# Editing a nanobody against an ImmA/IrrE family metallo-endopeptidase

The surface covered by this nanobody lies toward the C-terminus of its target, an ImmA/IrrE family metallo-endopeptidase from the Terrabacteria group. It consists of leucine-rich helices and their adjoining loops. Nothing here is measured: every structure and every effect on binding is computed by a model.

The target sequence, possibly one domain of the protein, is: MREASEIELIWAENLPDGVLGATNGKQIWLSSKQFQTERRCTLTHELVHIELGHDGCQPVAVEKQVCVEAARRLITIDQLRTWLPWALSMEELAECLWVDEDTLKARLENLTAEELQELSTVLSD

The starting nanobody is: QVQLQESGGGLVQPGGSLRLSCAASGSISSMWLLGWYRQPPGKQREWVATILIGDRTAYADSVKGRFAISRDNAKNTVYLQMNDLKPEDTAVYYCNAIHAGRSSWGQGTQVTVSS

Co-folded model of the target and the binder:
């Protein structure tokens, strides 16, 4: 067996109320009580924590940064170009992008001026 | 498909102000992107400003700080407040809306900035 640093995924039924995921830097615990879309978003969120070297509770400002970064990974500008013209609601857009609405909201609220300009240019066709 | 009609253009001296309006034939409250574009004489149409459904706004560098886009959902109208106008702002201004796979354009309103 090669020795390698790998991230272990653990499904948990006993996480504290309101906790969908957690990490200690080497293991990710995911609540087994969440839907597939939520699992995808939670996993990405915890992976960002690991990449940033977080190994415990983080301040609110840092958690917000992690949420925004996870949302940027899950929702590229190209995906927004693809689905934004078709969706009729926040819920429908989130379904098309295969993310939860909180992740979509984080993405939209943190679009840069350059990203808005890019979306406007492409969608004017 | 929503119909858009621009108004409020005209002749103005440099440094002056104009407010453009874009009246929509239907509800704009659910539209993803509402925007203003302009076509200067002899040039291609260029982006000016966008307002996203969450009310985030963005502007072309050439108008940043001078123009402000807004909307009034009750009146189904999009506005472009243009301040400190310069001769290079002379163009036909077009309103644009994106919703449900459709892009709608108005017919344009002329803005001329000249002394």
């Amino acid at each position: 067996m090669r020795e390698a640093s790998e991230i272990e995924l653990i499904w948990a039924e006993n996480l504290p109320d309101g906790v969908l995921g957690a990490t200690n830097g080497k293991q990710i615990w995911l609540s087994s009580k969440q839907f597939q879309t939520e699992r995808r978003c939670t996993l990405t969120h915890e992976l960002v924590h690991i990449e940033l070297g977080h190994d415990g509770c983080q301040p609110v400002a840092v958690e917000k940064q992690v949420c925004v970064e996870a949302a940027r990974r899950l929702i590229t500008i190209d995906q927004l170009r693809t689905w934004l013209p078709w969706a009729l609601s926040m819920e429908e857009l989130a379904e098309c992008l295969w993310v939860d609405e909180d992740t979509l909201k984080a993405r939209l609220e943190n679009l840069t001026a350059e990203e808005l300009q890019e979306l406007s240019t492409v969608l004017s066709d | 498909q929503v119909q858009l009609q621009e108004s409020g253009g005209g002749l103005v001296q440099p440094g002056g102000s104009l407010r453009l309006s874009c009246a929509a034939s239907g509800s704009i409250s659910s539209m993803w992107l509402l925007g203003w574009y302009r076509q200067p004489p002899g040039k291609q149409r260029e982006w000016v400003a966008t307002i996203l459904i969450g009310d985030r706004t963005a502007y072309a560098d050439s108008v940043k700080g001078r123009f402000a886009i807004s909307r009034d959902n009750a009146k189904n109208t999009v506005y472009l407040q243009m301040n400190d106008l310069k001769p290079e702002d002379t163009a036909v201004y077009y309103c644009n809306a994106i919703h449900a796979g459709r892009s709608s354009w108005g017919q344009g309103t002329q803005v001329t900035v000249s002394s």

Numbering is sequential along each chain and follows no antibody scheme. At the outset, Trp32 in the binder's CDR1 lies against target Leu84, Met90 and Leu93 and hydrogen-bonds to the backbone of Leu84 and Ala87. CDR2 meets the target between Leu108 and Ser120, CDR3 reaches target Pro85 and Leu123, and framework Tyr37, Trp47 and Trp105 line the target's last helix. Each step edits the incumbent, the best design so far, which only a better variant replaces.

## Thr50Asp+Arg56Phe+His99Ala+Gly101Ala

The binder bearing Thr50Asp+Arg56Phe+His99Ala+Gly101Ala is predicted to engage the target less tightly than the incumbent does. Thr50 normally hydrogen-bonds to target Ser120, and Arg56 to the backbone of target Glu109 and Leu111, which a phenyl ring cannot do. The variant has no reliable placement, so the cause stays open.

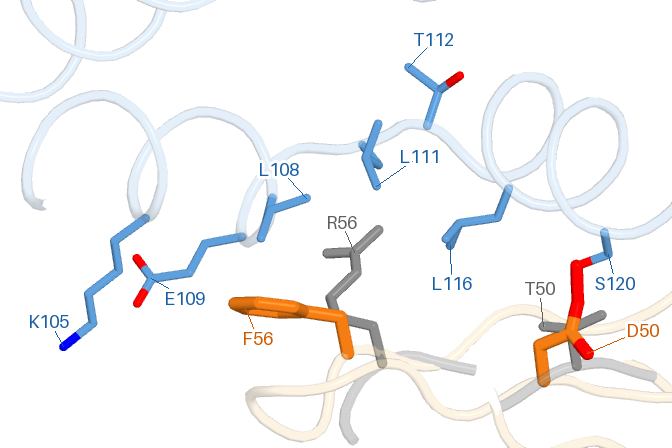
Arg56Phe and Thr50Asp, with old side chains gray and new ones orange, beside target residues in blue, including Glu109, Leu111 and Ser120. Dashes in these pictures mark polar contacts in a single prediction; the discussion ignores those that don't recur across predictions.

## Leu33Tyr+Thr50Asn

For Leu33Tyr+Thr50Asn, the model expects binding to fall. Leu33 rests on target Leu119 and Leu123, next to the Ser120 that binder Thr50 holds. Tyrosine may crowd this patch, although the new contacts are uncertain.

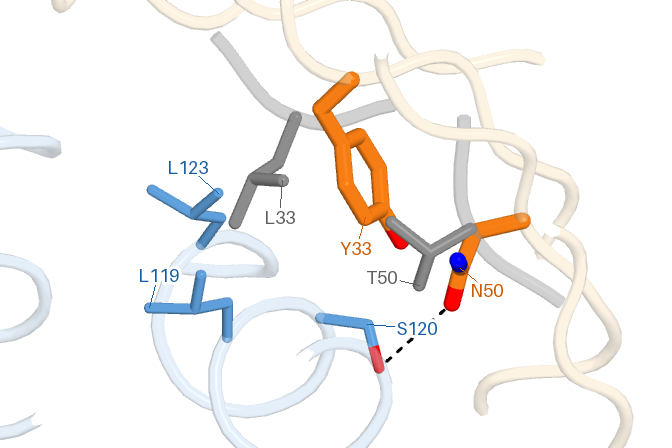
Leu33Tyr and Thr50Asn beside target Leu119, Ser120 and Leu123.

## Leu33Thr+Thr57Val

If Leu33Thr+Thr57Val is tested, it is expected to come out behind the incumbent. Thr57 only grazes target Leu116, so shortening the hydrophobic Leu33 is the likelier cost, an inference with no dependable structure to support it.

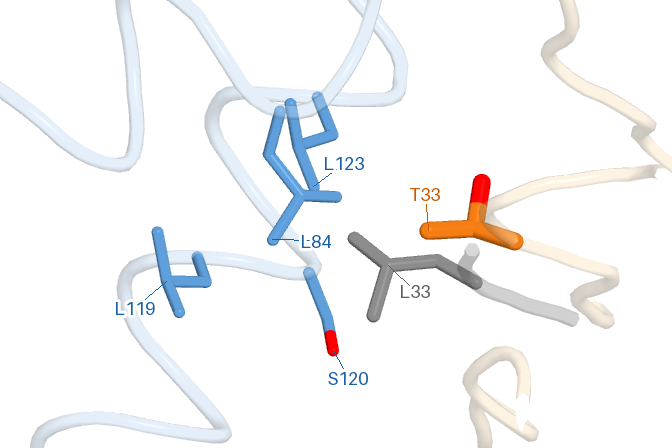
Leu33Thr beside target Leu84, Leu119 and Leu123.

## Ala58Ser+Asn96Ser+Ala100His+Ser103Glu

With Ala58Ser+Asn96Ser+Ala100His+Ser103Glu, the modelled grip is looser than the incumbent's. Ala58 contacts target Leu116 and Ala100 bonds to target Pro85, while the other two sites brush the last helix. Added polarity or bulk could interfere, but the variant's position is unresolved.

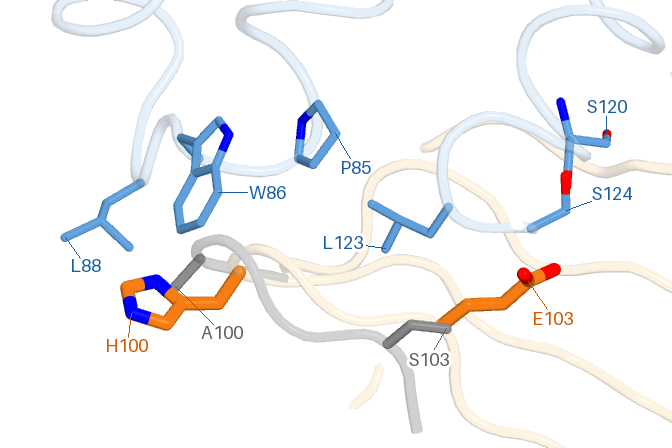
Ala100His and Ser103Glu near target Pro85, Leu88, Leu123 and Ser124.

## Arg56Phe+Ala100Asp+Gly101Thr+Ser103Lys

Predicted binding drops with Arg56Phe+Ala100Asp+Gly101Thr+Ser103Lys. The edits remove arginine's hydrogen-bond donors and alter both residues whose backbones bond to target Pro85. Either change could matter, and no trustworthy complex distinguishes them.

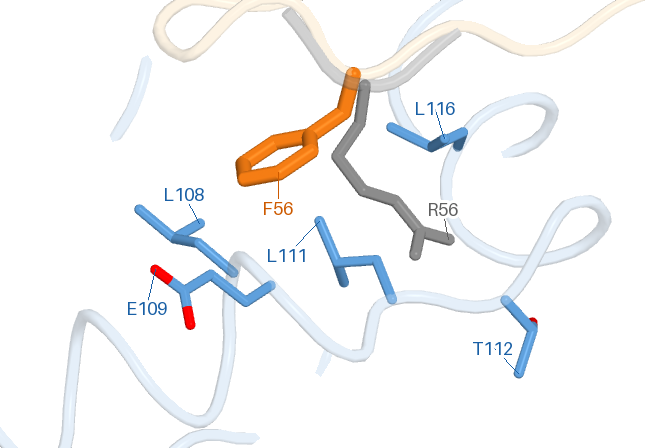
Arg56Phe, laid onto the earlier design's pose, near target Leu108, Glu109 and Leu111.

## Leu33His+Thr50Glu+Ala100Gly+Gly101Glu

Leu33His+Thr50Glu+Ala100Gly+Gly101Glu is expected to trail the incumbent. Polar histidine may suit target Leu119 and Leu123 poorly, and glutamate brings length and charge to the site facing target Ser120. The new arrangement is too uncertain to confirm either idea.

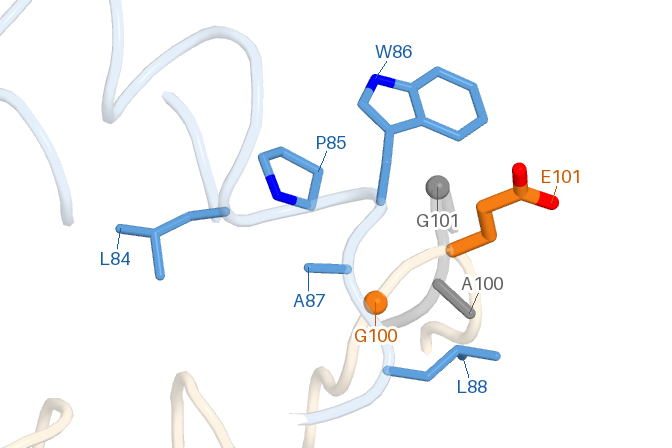
Ala100Gly and Gly101Glu beside target Leu84 through Leu88.

## Leu52Met+Asn96Gln+Ile98Asp+Gly101Tyr

The binder bearing Leu52Met+Asn96Gln+Ile98Asp+Gly101Tyr is computed to hold less tightly than the incumbent. Leu52 covers target Leu108 and Leu116, and Ile98 covers target Pro85 and Leu123. Burying aspartate there is plausibly costly, though the model cannot place this variant with confidence.

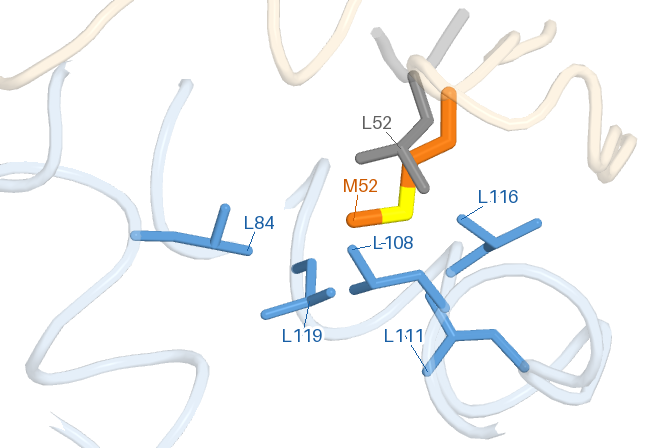
Leu52Met among target Leu108, Leu111, Leu116 and Leu119.

## Arg56Pro+Ala100Gly

For Arg56Pro+Ala100Gly, the model expects binding to hold. Proline still touches target Glu109 but cannot donate arginine's hydrogen bonds, and Gly100 gives up the bond to target Pro85. A new contact between binder Leu52 and target Leu111 may partly compensate.

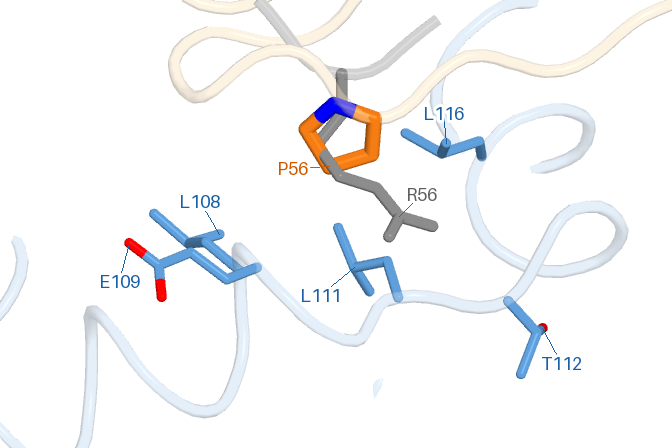
Arg56Pro beside target Leu108, Glu109 and Leu111.

## Arg56Ile+Ser103Thr

In a test, Arg56Ile+Ser103Thr is predicted to finish about level with the incumbent. Ile56 lies against target Leu108 and Glu109 without arginine's hydrogen bonds, while Thr103 gains one to the backbone of target Leu123. Gains and losses appear to cancel.

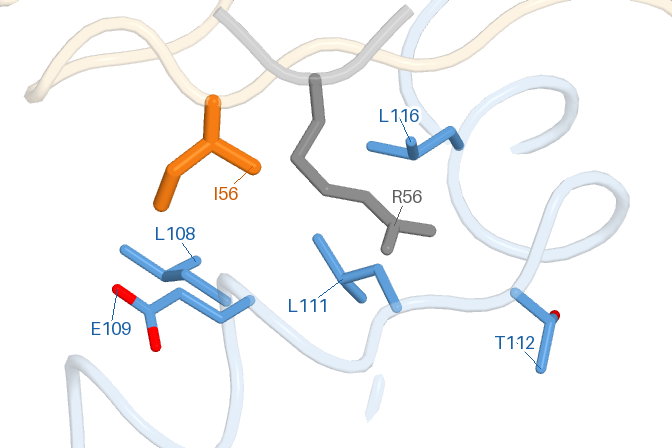
Arg56Ile beside target Leu108, Glu109 and Leu116.

## Thr50Asn

With Thr50Asn alone, predicted engagement is weaker than the incumbent's. Threonine both touches and hydrogen-bonds to target Ser120. Asparagine's contacts cannot be read reliably, but the result suggests that this site depends on side-chain shape as well as polarity.

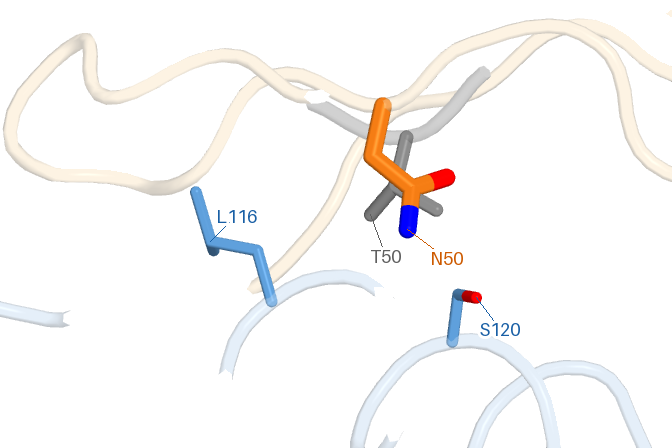
Thr50Asn beside target Leu116 and Ser120.

## Ala100Gly

For Ala100Gly, the model expects binding to rise, and this variant becomes the incumbent. Position 100 loses its backbone bond to target Pro85 and now only skims that region. Meanwhile binder Ser103 settles against target Ser124, and binder Trp105 bonds to that serine's backbone. CDR3 may sit more favorably, but binder Leu33 and Trp47 lose some packing, so the contacts explain the gain only in part.

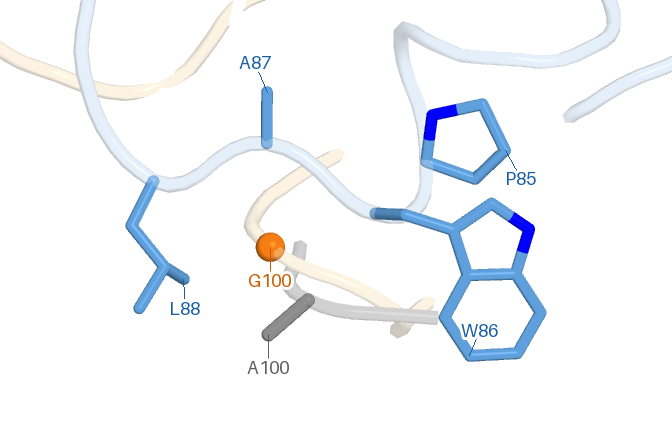
Ala100Gly beside target Pro85 through Leu88.

## Ile98Gly

Ile98Gly is expected to come out far behind the incumbent. Isoleucine presses on target Leu123 and Ser124, whereas glycine scarcely reaches Leu123, and binder Ser103 also loses hold of target Ser124. Removing the side chain probably leaves a hydrophobic gap.

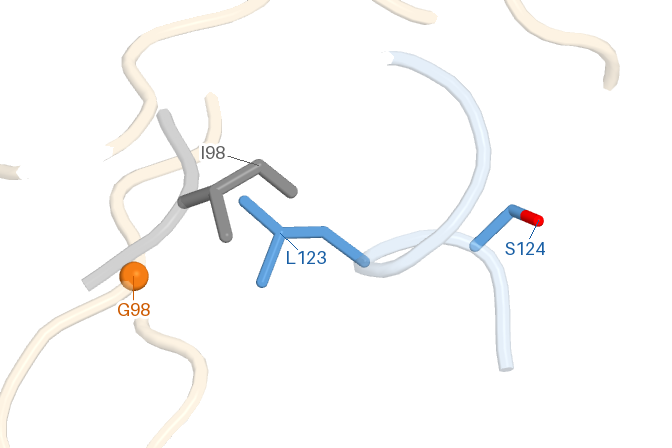
Ile98Gly beside target Leu123 and Ser124.

## Ile98Met+Ser103Thr

The binder bearing Ile98Met+Ser103Thr is predicted to bind less tightly than the incumbent. Met98 shifts to target Pro85 and Val122, and binder positions 103 and 105 lose their bonds to the backbone of target Ser124. Hydrophobicity alone may not replace isoleucine's branched shape, though neither edit is isolated.

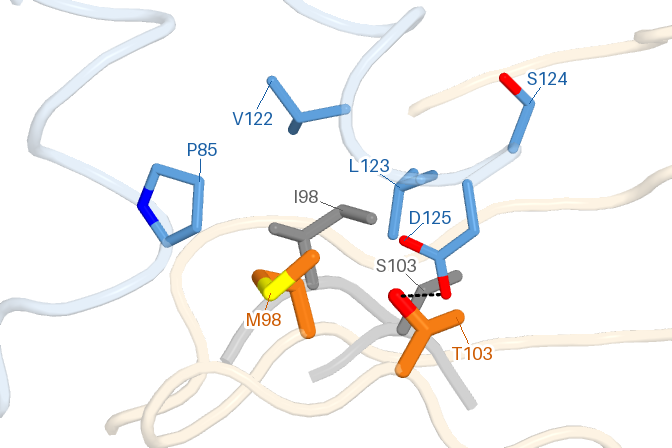
Ile98Met and Ser103Thr near target Pro85, Val122, Leu123 and Ser124.

## Gly100Ser

Computed binding holds with Gly100Ser, so glycine stays. Serine, like glycine, makes only glancing contact around target Pro85 and Leu88, suggesting that glycine's unusual flexibility is not essential here.

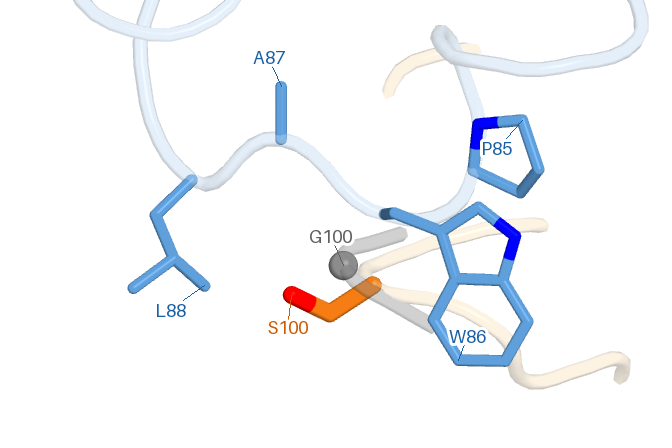
Gly100Ser beside target Pro85 through Leu88.

## Gly54Val+Arg56Asn+His99Arg+Ser103Asn

If tested, Gly54Val+Arg56Asn+His99Arg+Ser103Asn is expected to come out ahead, and it becomes the incumbent. Two previously unengaged positions join the interface: Val54 meets target Leu108 and Glu109, and Arg99 lies on target Leu88 and bonds to its backbone. Asn56 keeps arginine's backbone partners and adds target Leu108, while Asn103 bonds to the backbone of target Leu123 as well as Ser124. Short amides suit exposed backbone, but the credit belongs to the edits together.

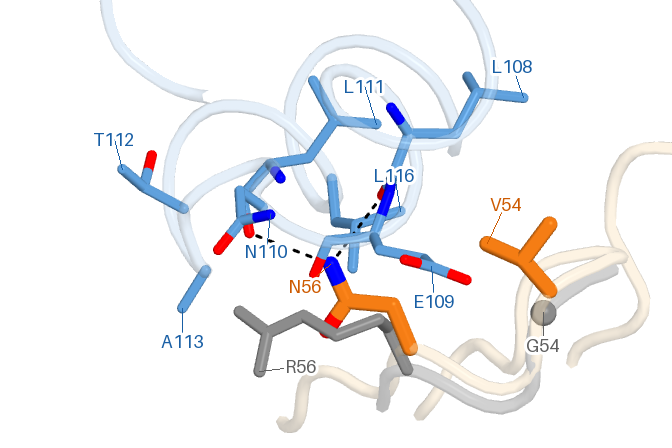
Arg56Asn and Gly54Val near target Leu108, Glu109, Leu111 and Leu116.

## Gly101Ala+Asn103Met

With Gly101Ala+Asn103Met, modelled engagement is far weaker than the incumbent's. Ala101 preserves the backbone bond to target Pro85. Met103 still touches target Ser124 but loses asparagine's hydrogen bonds, and binder Tyr37 loses its bond to that serine. The damage therefore seems to center on position 103.

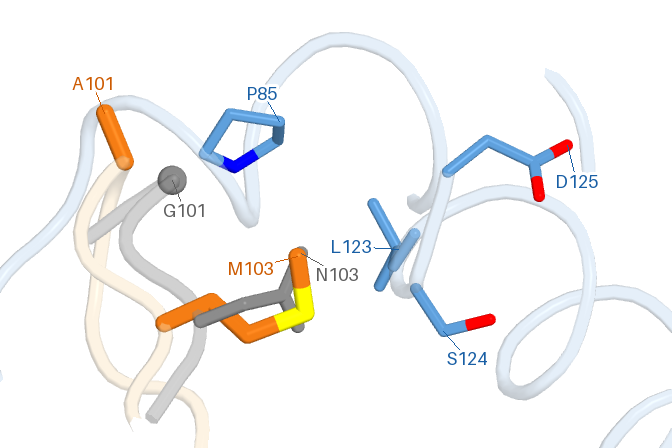
Asn103Met and Gly101Ala near target Pro85, Leu123 and Ser124.

## Ser30Ile

For Ser30Ile, the model expects little change in binding, and the edit is not kept. Neither side chain makes lasting contact with the target, so the added hydrophobic surface presumably goes unused.

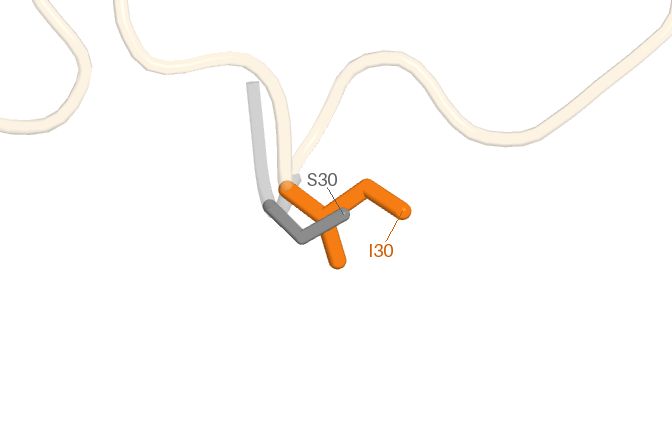
Ser30Ile, with no target residue close enough to draw.

## Thr57Ile+Gly101Tyr

Thr57Ile+Gly101Tyr is predicted to finish ahead of the incumbent, and both edits are kept. Ile57 grazes target Leu116 as threonine does, and Tyr101 retains the backbone bond to target Pro85. These contacts do not explain the gain.

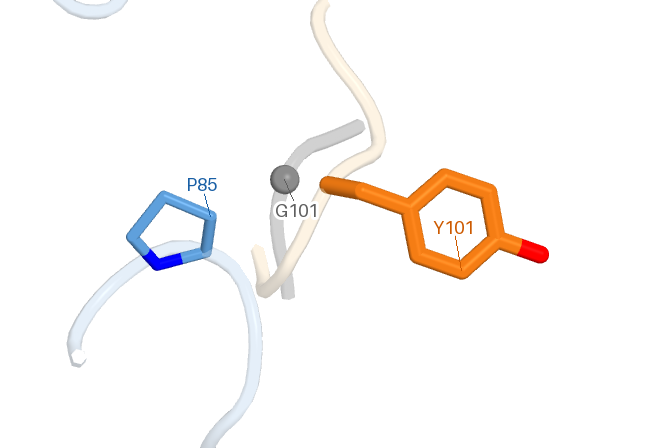
Gly101Tyr beside target Pro85.

## The resulting design

The best design overall carries Gly54Val+Arg56Asn+Thr57Ile+His99Arg+Ala100Gly+Gly101Tyr+Ser103Asn. It is predicted to bind far better than the starting nanobody, with moderate confidence in its interface.

Its sequence is: QVQLQESGGGLVQPGGSLRLSCAASGSISSMWLLGWYRQPPGKQREWVATILIVDNIAYADSVKGRFAISRDNAKNTVYLQMNDLKPEDTAVYYCNAIRGYRNSWGQGTQVTVSS

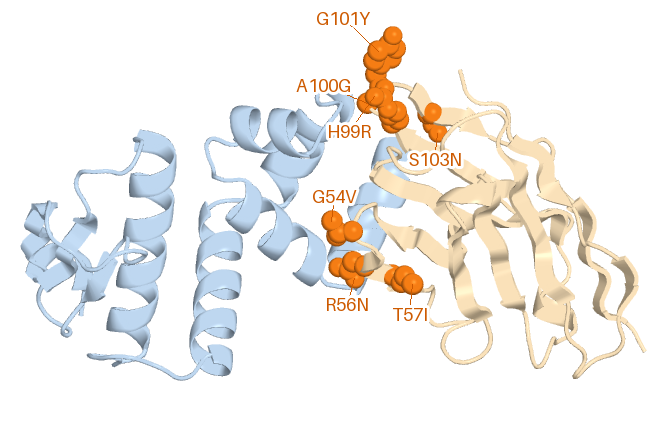
The whole final complex, with the target pale blue, the binder pale orange and side chains that differ from the start as orange spheres.

## What the target wants from a binder

The predictions favor hydrophobic cover for the target's leucines, bordered by hydrogen bonds to its backbone. Single edits support branched Ile98 against target Leu123, Thr50 at target Ser120, and glycine or serine at binder position 100. The binder's Trp32, Tyr37, Trp47, Leu52, Ala58 and Trp105 also carry the interface, though none is varied alone.

Combined edits favor asparagine at binder positions 56 and 103, facing the target backbone near Glu109 and Ser124, along with Val54 on target Leu108 and Arg99 on target Leu88. Binder position 101 bonds through its backbone and accepts tyrosine, at least alongside Ile57.

The predictions disfavor stripping the side chain from Ile98 or replacing Thr50 with asparagine. Less directly, they argue against polar replacements for binder Leu33 and against a side chain at 103 that cannot hydrogen-bond to the end of the target's last helix.